Client: The target is a MarR family DNA-binding transcriptional regulator from Propionispira.

Target sequence: MHQLYQTTRAISKNLNYLLGEYGIFSSEWTILKMIKEKGNMSQVALSSYLNIEPAAISKSLVKLEKKGFIERKVGTDKREKNIYLTAIALEQYPDLIQIVAKHREQTLAALSQSQQQELIALLKTMYANTLAK

Starting minibinder: DDDDEDDEEDPKDWPLAMFNRAYRKYEKAIRKGDTKKVRIAEAAMLAFLAYELGDDDGLQMMAAPAKQLQ

Modelled complex:
Amino acid sequence: MHQLYQTTRAISKNLNYLLGEYGIFSSEWTILKMIKEKGNMSQVALSSYLNIEPAAISKSLVKLEKKGFIERKVGTDKREKNIYLTAIALEQYPDLIQIVAKHREQTLAALSQSQQQELIALLKTMYANTLAK
Amino acid sequence: DDDDEDDEEDPKDWPLAMFNRAYRKYEKAIRKGDTKKVRIAEAAMLAFLAYELGDDDGLQMMAAPAKQLQ
Repeated sequence: MHQLYQTTRAISKNLNYLLGEYGIFSSEWTILKMIKEKGNMSQVALSSYLNIEPAAISKSLVKLEKKGFIERKVGTDKREKNIYLTAIALEQYPDLIQIVAKHREQTLAALSQSQQQELIALLKTMYANTLAK
Repeated sequence: DDDDEDDEEDPKDWPLAMFNRAYRKYEKAIRKGDTKKVRIAEAAMLAFLAYELGDDDGLQMMAAPAKQLQ
């Protein structure tokens, strides 16, 4: 587990550096990706889904809103605001995807595609085994 | 809008902070010989790595074990 810890931190820090050069935190990227793929979500839904403290989610949302990447609109429940990607965010999303994909490609460069797919499957198998009753 | 309320060194970027927290829980469980909590912490770490490598469900998969560490 110590090697997994060190390797994972190195991967994540390198990604954070590349996203930072684009002007975005990894937390902000995670939110943008989630809304893009799962659809519009409330702040409460985001906090619950990610198991992240509401204050931390709120700070990330404020930064994204100031950057013009998201907006908040009242949904069906007037006490609940849903979070929407702006046209600016949708236009820049392909660039962000490319940064993440290139970083992943570099991280996995010594591995064949078969080995990369096997690595993901092995990690998920180990995950399921550790949570088995 | 450089918000100074971001406070703690760990929480500047909460995805990696979540992973670091899982590892600290892993180390504590090892010291206590709590094999159940060791496995739960390992699952959280494995899920985060899977997310970093392209498994879109990895952060959600990490969140479930992290709740069980308490």

Consultant: Every structure and outcome here is a computed prediction, with no binding measurements behind it.

Client: The first variant carries E5W, L16V and F48L. In the binder, loop residue E5 has no stable partner, L16 in helix 1 rests against target R9, S12 and K13, and F48 in helix 2 meets target T8. What is the impact on binding strength?

Consultant: Predicted binding strength falls sharply, so the starting sequence remains the working design. W5 only grazes target Y5, V16 keeps just target S12, and L48 loses steady contact. The smaller side chains probably leave this target helix poorly covered, though the mutations' effects can't be separated.

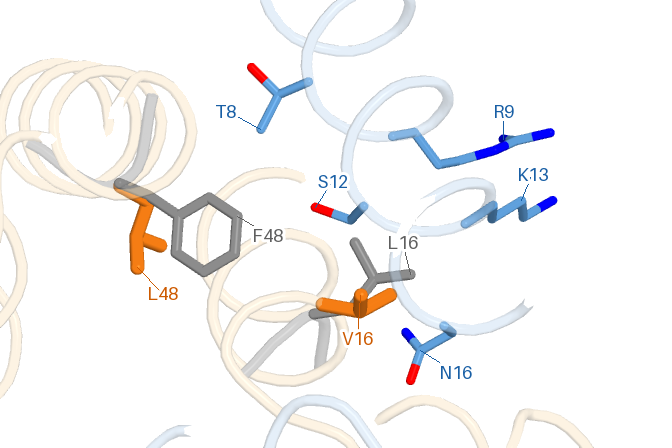
L16V and F48L beside target T8, R9, S12 and K13, with old side chains in gray, new ones in orange and target residues in blue. These views use one predicted model apiece and draw its polar contacts as dashes; some don't hold up in repeat predictions, and the text doesn't count them.

Client: Weaker or stronger with D6E, L46F and L53K? Binder D6 brushes target K59. In helix 2, L46 sits against target L4, M126 and Y127, and L53 against target L108, L119 and I120.

Consultant: Much weaker, in the prediction. The binder can't be placed reliably, so there are no new contacts to read. A lysine among hydrophobic residues is a plausible cause, as is a rigid ring where leucine fits.

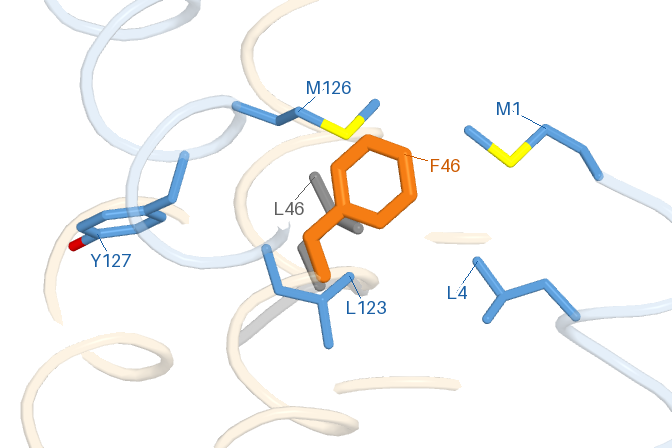
L46F among target L4, L123, M126 and Y127.

Client: If the binder carried D6E, F19H and E52Q, would binding get stronger? D6 is that same loop residue, F19 in helix 1 contacts target L4, Y5, T8 and R9, and E52 in helix 2 touches target S12.

Consultant: No, it is expected to weaken. H19 keeps only target Y5 and T8, while Q52 adds target I11. Polar histidine may suit this patch less than a hydrophobic side chain does, but it isn't tested alone.

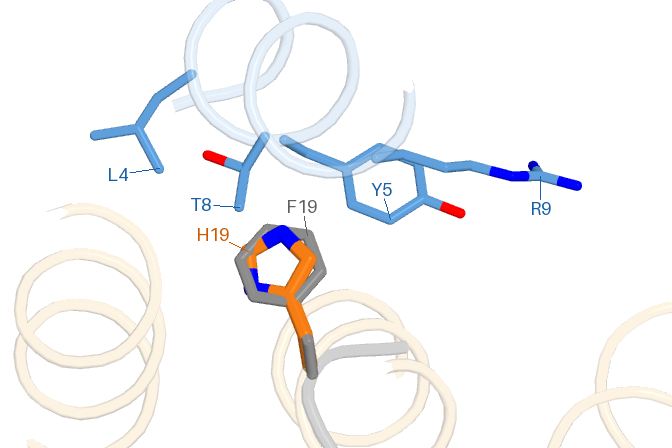
F19H facing target L4, Y5, T8 and R9.

Client: What do P15Q and A63L do? P15 in binder helix 1 lies against target S27, and A63 in helix 3 skims target Y49, L50 and N51.

Consultant: Modelled binding strength increases, and this becomes the working design. Q15 hydrogen-bonds to target S26 and T30 and makes a backbone hydrogen bond with S27, while L63 settles against target L50 and N51. The gain could come from replacing proline, which frees a backbone NH, from leucine's longer reach, or from both.

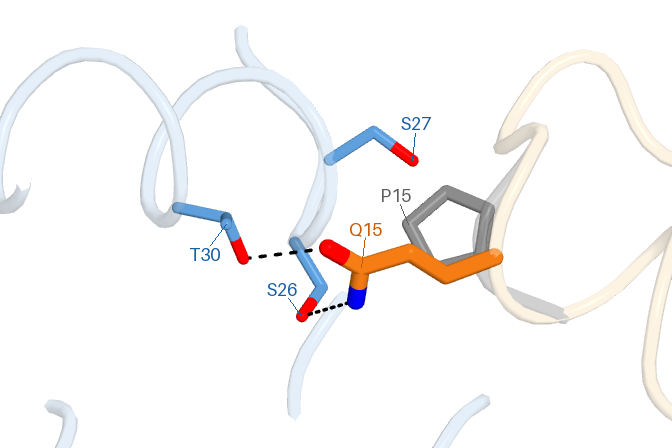
P15Q next to target S26, S27 and T30.

Client: Weaker or stronger with E52L alone? The binder's glutamate touches target S12.

Consultant: Stronger, by prediction, and E52L joins the working design. Leucine keeps target S12 and adds I11, and binder F48 now reaches that serine too. A nonpolar side chain probably fits beside the isoleucine better than a charge that must shed water.

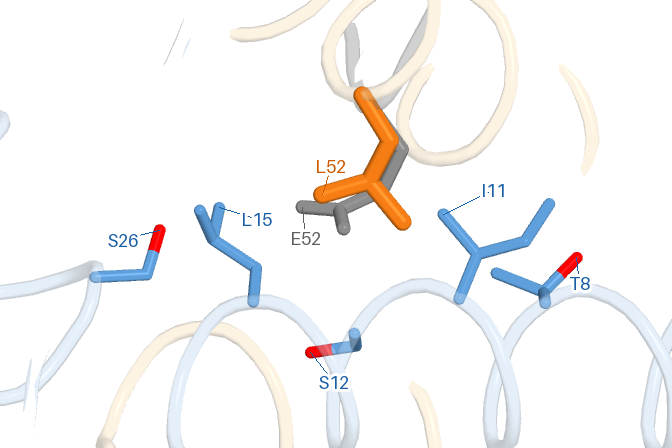
E52L near target T8, I11, S12 and L15.

Client: Would W14F, F19L and P65N strengthen binding? W14 in binder helix 1 contacts target S27, L50, I52, A56 and I57 and hydrogen-bonds to S60. Binder F19 covers target L4, Y5, T8 and R9, and P65 in helix 3 hardly reaches target Y127.

Consultant: Yes, binding is predicted to strengthen, and all three enter the working design. F14 retains target I52 and S27, including a backbone hydrogen bond to the serine. L19 keeps target Y5, T8 and R9. N65 hydrogen-bonds to target Y127, and binder N20 gains a hydrogen bond to target Y5. These bonds may outweigh the lost packing, but no single mutation can take the credit.

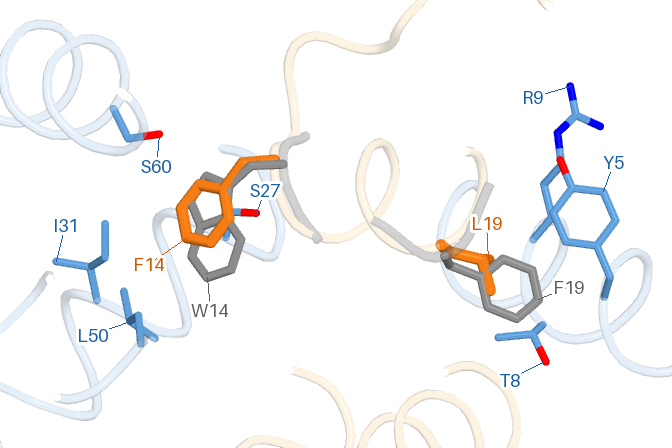
W14F and F19L with target Y5, T8, R9, S27, L50 and S60.

Client: D56 in binder helix 3 forms a salt bridge with target K33. How does D56G affect binding?

Consultant: Computed binding strength decreases, so D56 stays. Glycine makes no lasting contact with the target. Losing the charge pair is the likely cost, and glycine may also loosen the helix.

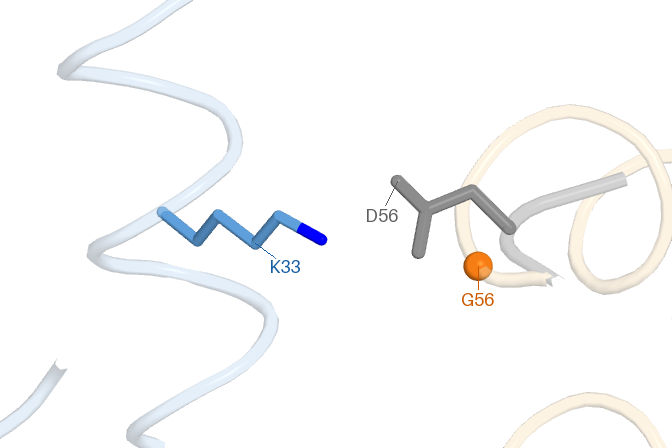
D56G opposite target K33.

Client: Weaker or stronger with A43M, Y51F and D56N? In binder helix 2, A43 rests on target Y127 and Y51 hydrogen-bonds to target T30, while D56 pairs with target K33.

Consultant: Weaker, as modelled. M43 spreads over target Y127, T130 and L131, but F51 touches target T30 without a hydrogen bond, and neutral N56 loses the salt bridge. That loss agrees with D56G, although the other mutations may contribute.

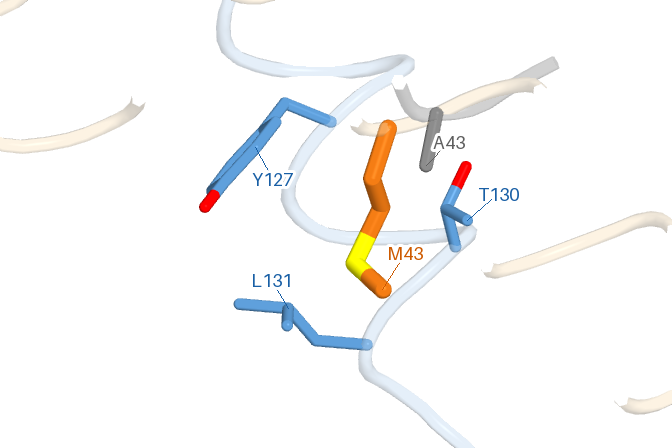
A43M against target Y127, T130 and L131.

Client: Binder D7 lies in the opening loop, with no regular target contact. Would D7T make binding stronger?

Consultant: No, predicted binding stays about the same, and the mutation isn't kept. T7 finds no partner either, which probably explains the indifference.

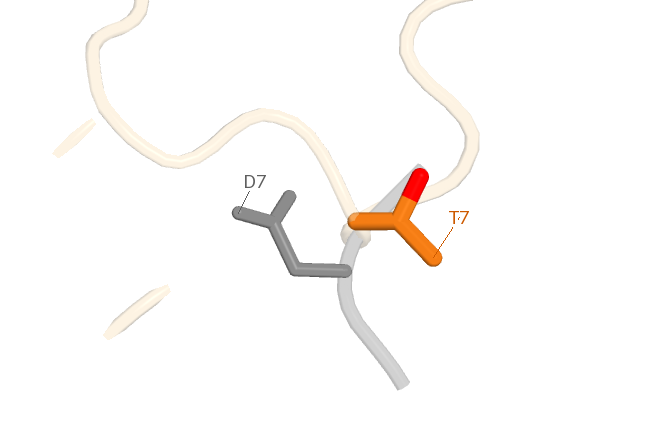
D7T, with no target residue close enough to show.

Client: What is the effect of Y23E with A43Y? Y23 in binder helix 1 lies against target H2 and Y5 and hydrogen-bonds to that histidine. A43 touches target Y127.

Consultant: Expected binding strength drops steeply. E23 keeps target Y5 and forms a salt bridge with R9 but loses H2, while Y43 reaches target Y127, T130 and L131. Binder Q15 also loses hydrogen bonds to target S26 and S27. Removing one ring and adding another may shift the binder in a way the new contacts can't repay.

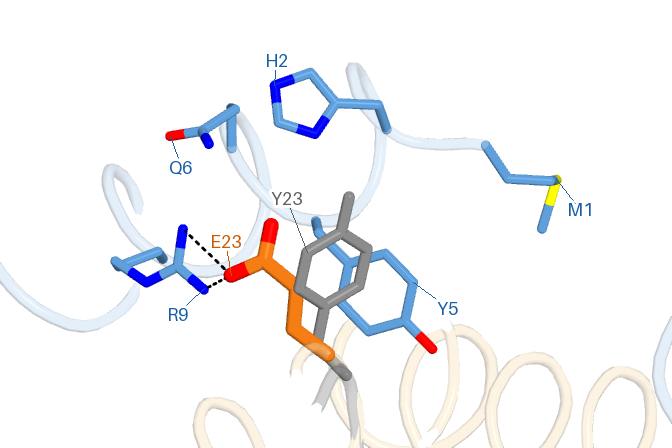
Y23E near target H2, Y5 and R9.

Client: And Y23L alone, replacing that same partner of target H2 and Y5: weaker or stronger?

Consultant: Far weaker, the prediction says. L23 still touches target Y5 but loses H2 entirely. This isolates binder position 23 and suggests that hydrophobicity isn't enough there: tyrosine offers both a broad ring and a hydroxyl that can reach the histidine.

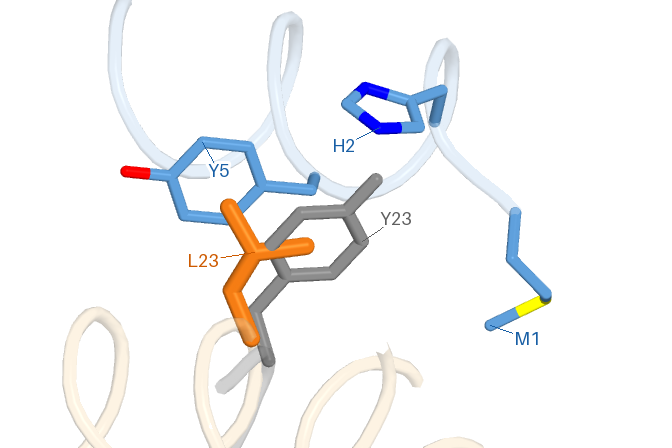
Y23L beside target M1, H2 and Y5.

Client: Would the binder hold more tightly with G54L and M61F? G54, in the loop after helix 2, grazes target R104, and M61 in helix 3 leans on target Y127.

Consultant: No, it is predicted to weaken instead. L54 makes a backbone hydrogen bond to target R104 and touches I120, and F61 contacts target K124 and Y127. However, binder Q15 loses hydrogen bonds to target S26 and S27. The extra bulk may disturb the fit elsewhere, or the loop may need glycine's flexibility.

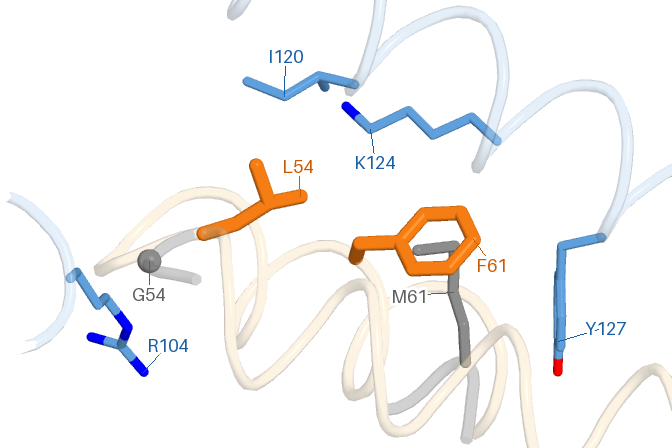
M61F and G54L near target R104, I120, K124 and Y127, with the old binder overlaid on the new pose.

Client: R39 in binder helix 2 lies against target T130. What does R39M do to binding strength?

Consultant: It decreases in the prediction. M39 still touches target T130, so the contacts don't explain the loss.

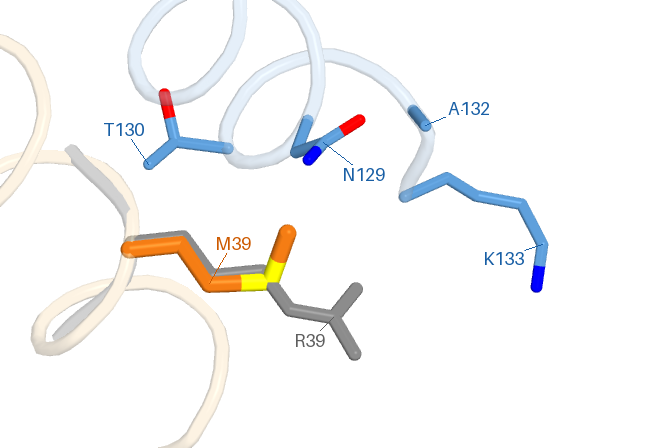
R39M near target N129, T130, A132 and K133.

Client: Weaker or stronger with A17S and E27R? Both positions are in binder helix 1, and neither engages the target.

Consultant: Neither, as computed, and the working design is unchanged. S17 and R27 also stay out of the interface, which presumably lets even a charge reversal pass.

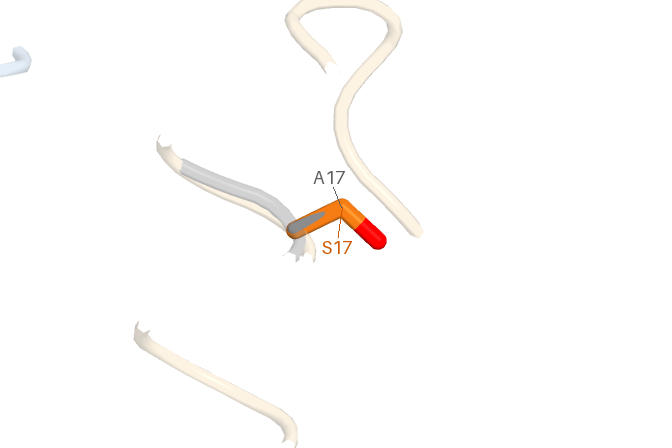
A17S, with no target residue within drawing range.

Client: If the binder carried A43V and L59G, would it bind more strongly? A43 meets target Y127, and L59 in helix 3 lightly touches target T30 and L50.

Consultant: No, modelled binding becomes much weaker. V43 adds target T130, G59 has no stable contact, and binder Q15 again loses bonds to target S26 and S27. Glycine and branched valine both favor helices less than the residues they replace, so the binder's own shape may suffer. Either mutation could be responsible.

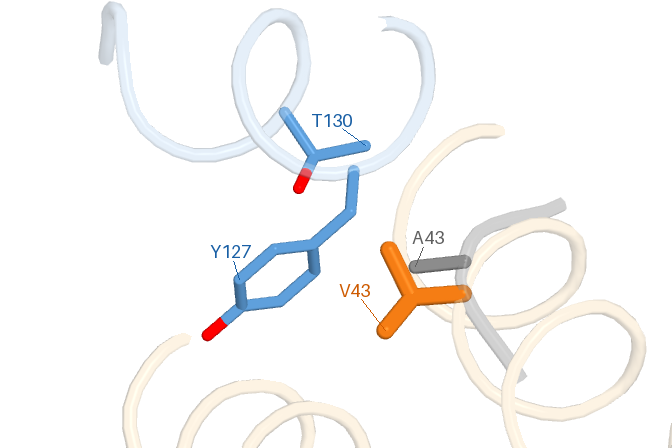
A43V beside target Y127 and T130.

Client: What is the impact of V38A? This valine in binder helix 2 has no consistent target partner.

Consultant: Predicted binding strength is essentially unaffected, and V38 stays. Alanine makes no contact either. Binder D13 and M18 lose their packing against target N16 and I52, respectively, apparently at little cost.

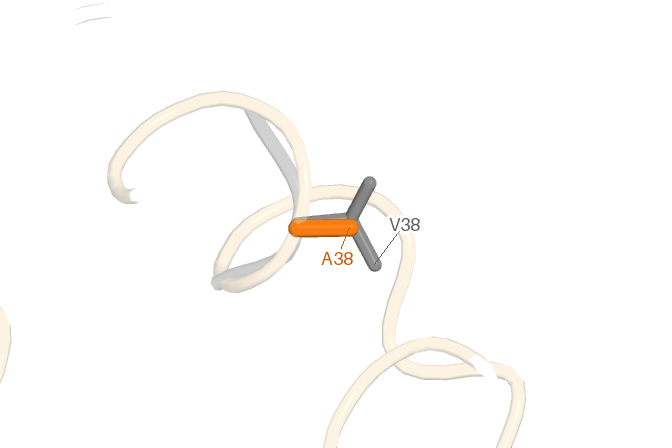
V38A, with no target residue near enough to appear.

Client: Weaker or stronger with Q15M? Binder Q15 hydrogen-bonds to target S26, S27 and T30.

Consultant: Neither, by prediction, so Q15 remains. M15 gives up the side-chain hydrogen bonds but keeps the backbone bond and the packing at target S27. Glutamine's polar tip therefore seems dispensable.

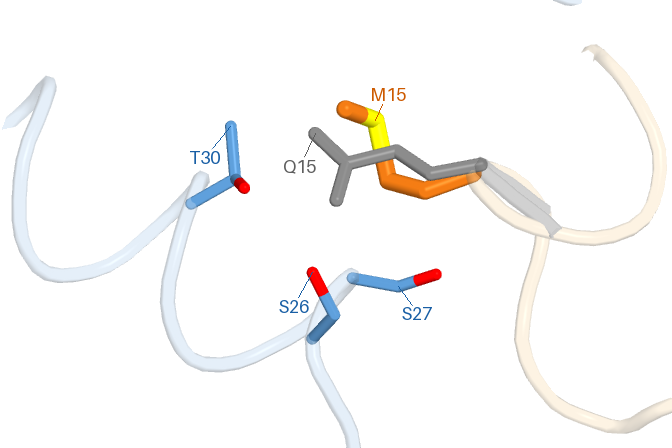
Q15M alongside target S26, S27 and T30.

Client: Would K25A, E42M and A43G strengthen binding? K25 in binder helix 1 has no firm contact, while in helix 2, E42 touches target M1 and A43 touches target Y127.

Consultant: No, computed binding stays about level, and the variant is set aside. A25 remains unengaged, M42 keeps target M1 and adds T130, and G43 only brushes target Y127 and T130. Shrinking position 43 seems tolerable, though the methionine could be compensating.

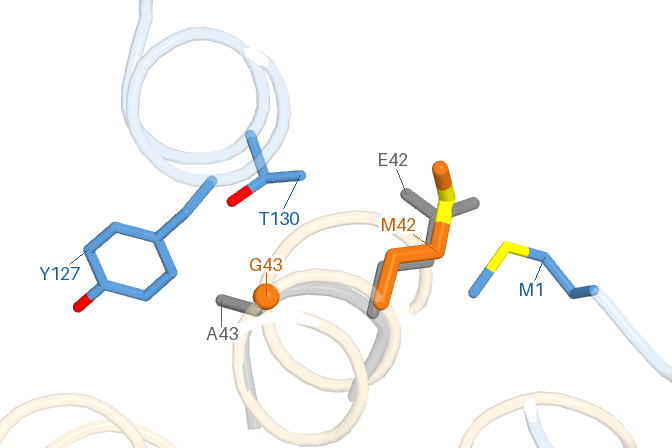
E42M and A43G with target M1, Y127 and T130.

Client: How do K25A, E27R and K37R affect binding? The first two sit in binder helix 1 and the third in helix 2, all without steady target contacts.

Consultant: Expected binding strength is about unchanged. The replacements don't engage the target either, so these side chains probably matter little to the interface.

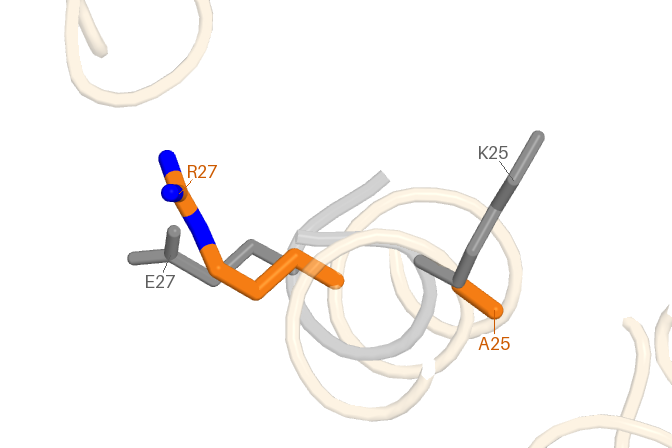
K25A and E27R, with no target residue close enough to draw.

Client: Which design comes out best overall?

Consultant: The working design carrying W14F, P15Q, F19L, E52L, A63L and P65N. It is predicted to bind far better than the start, and its interface is modelled with confidence.

Its sequence is: DDDDEDDEEDPKDFQLAMLNRAYRKYEKAIRKGDTKKVRIAEAAMLAFLAYLLGDDDGLQMMLANAKQLQ

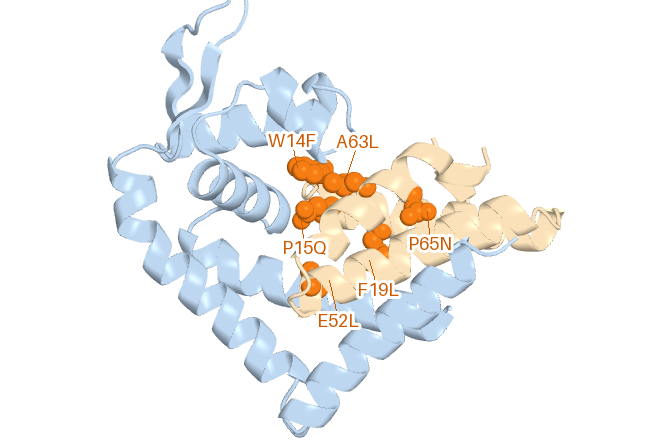
The whole final complex, with the target in pale blue, the binder in pale orange and side chains that differ from the start as orange spheres.

Client: So what does this target want from a binder?

Consultant: The predictions favor hydrophobic cover along the target's first helix, supplied by binder L16, L19, F48 and L52, with the clearest evidence for leucine over glutamate at 52. Binder L46, L49 and L53 extend that surface toward target L108, L119, I120, L123 and M126. Around it, they favor tyrosine at binder position 23 for target H2 and Y5, aspartate at 56 for target K33, and arginine over methionine at 39, for unclear reasons.

Binder F14, L63 and N65 belong to favored combinations, although none is tested alone. At position 15, glutamine and methionine do about equally well, and both allow a backbone hydrogen bond to target S27.

The predictions disfavor replacing binder Y23 or removing the charge at 56. With less certainty, since the mutations come in groups, they argue against histidine at 19, lysine at 53, glycine at 59, added bulk at 46, 54 and 61, and anything larger than alanine at 43. Several of those larger residues touch more of the target in variants that fare worse, so extra contact alone is a poor guide to predicted binding.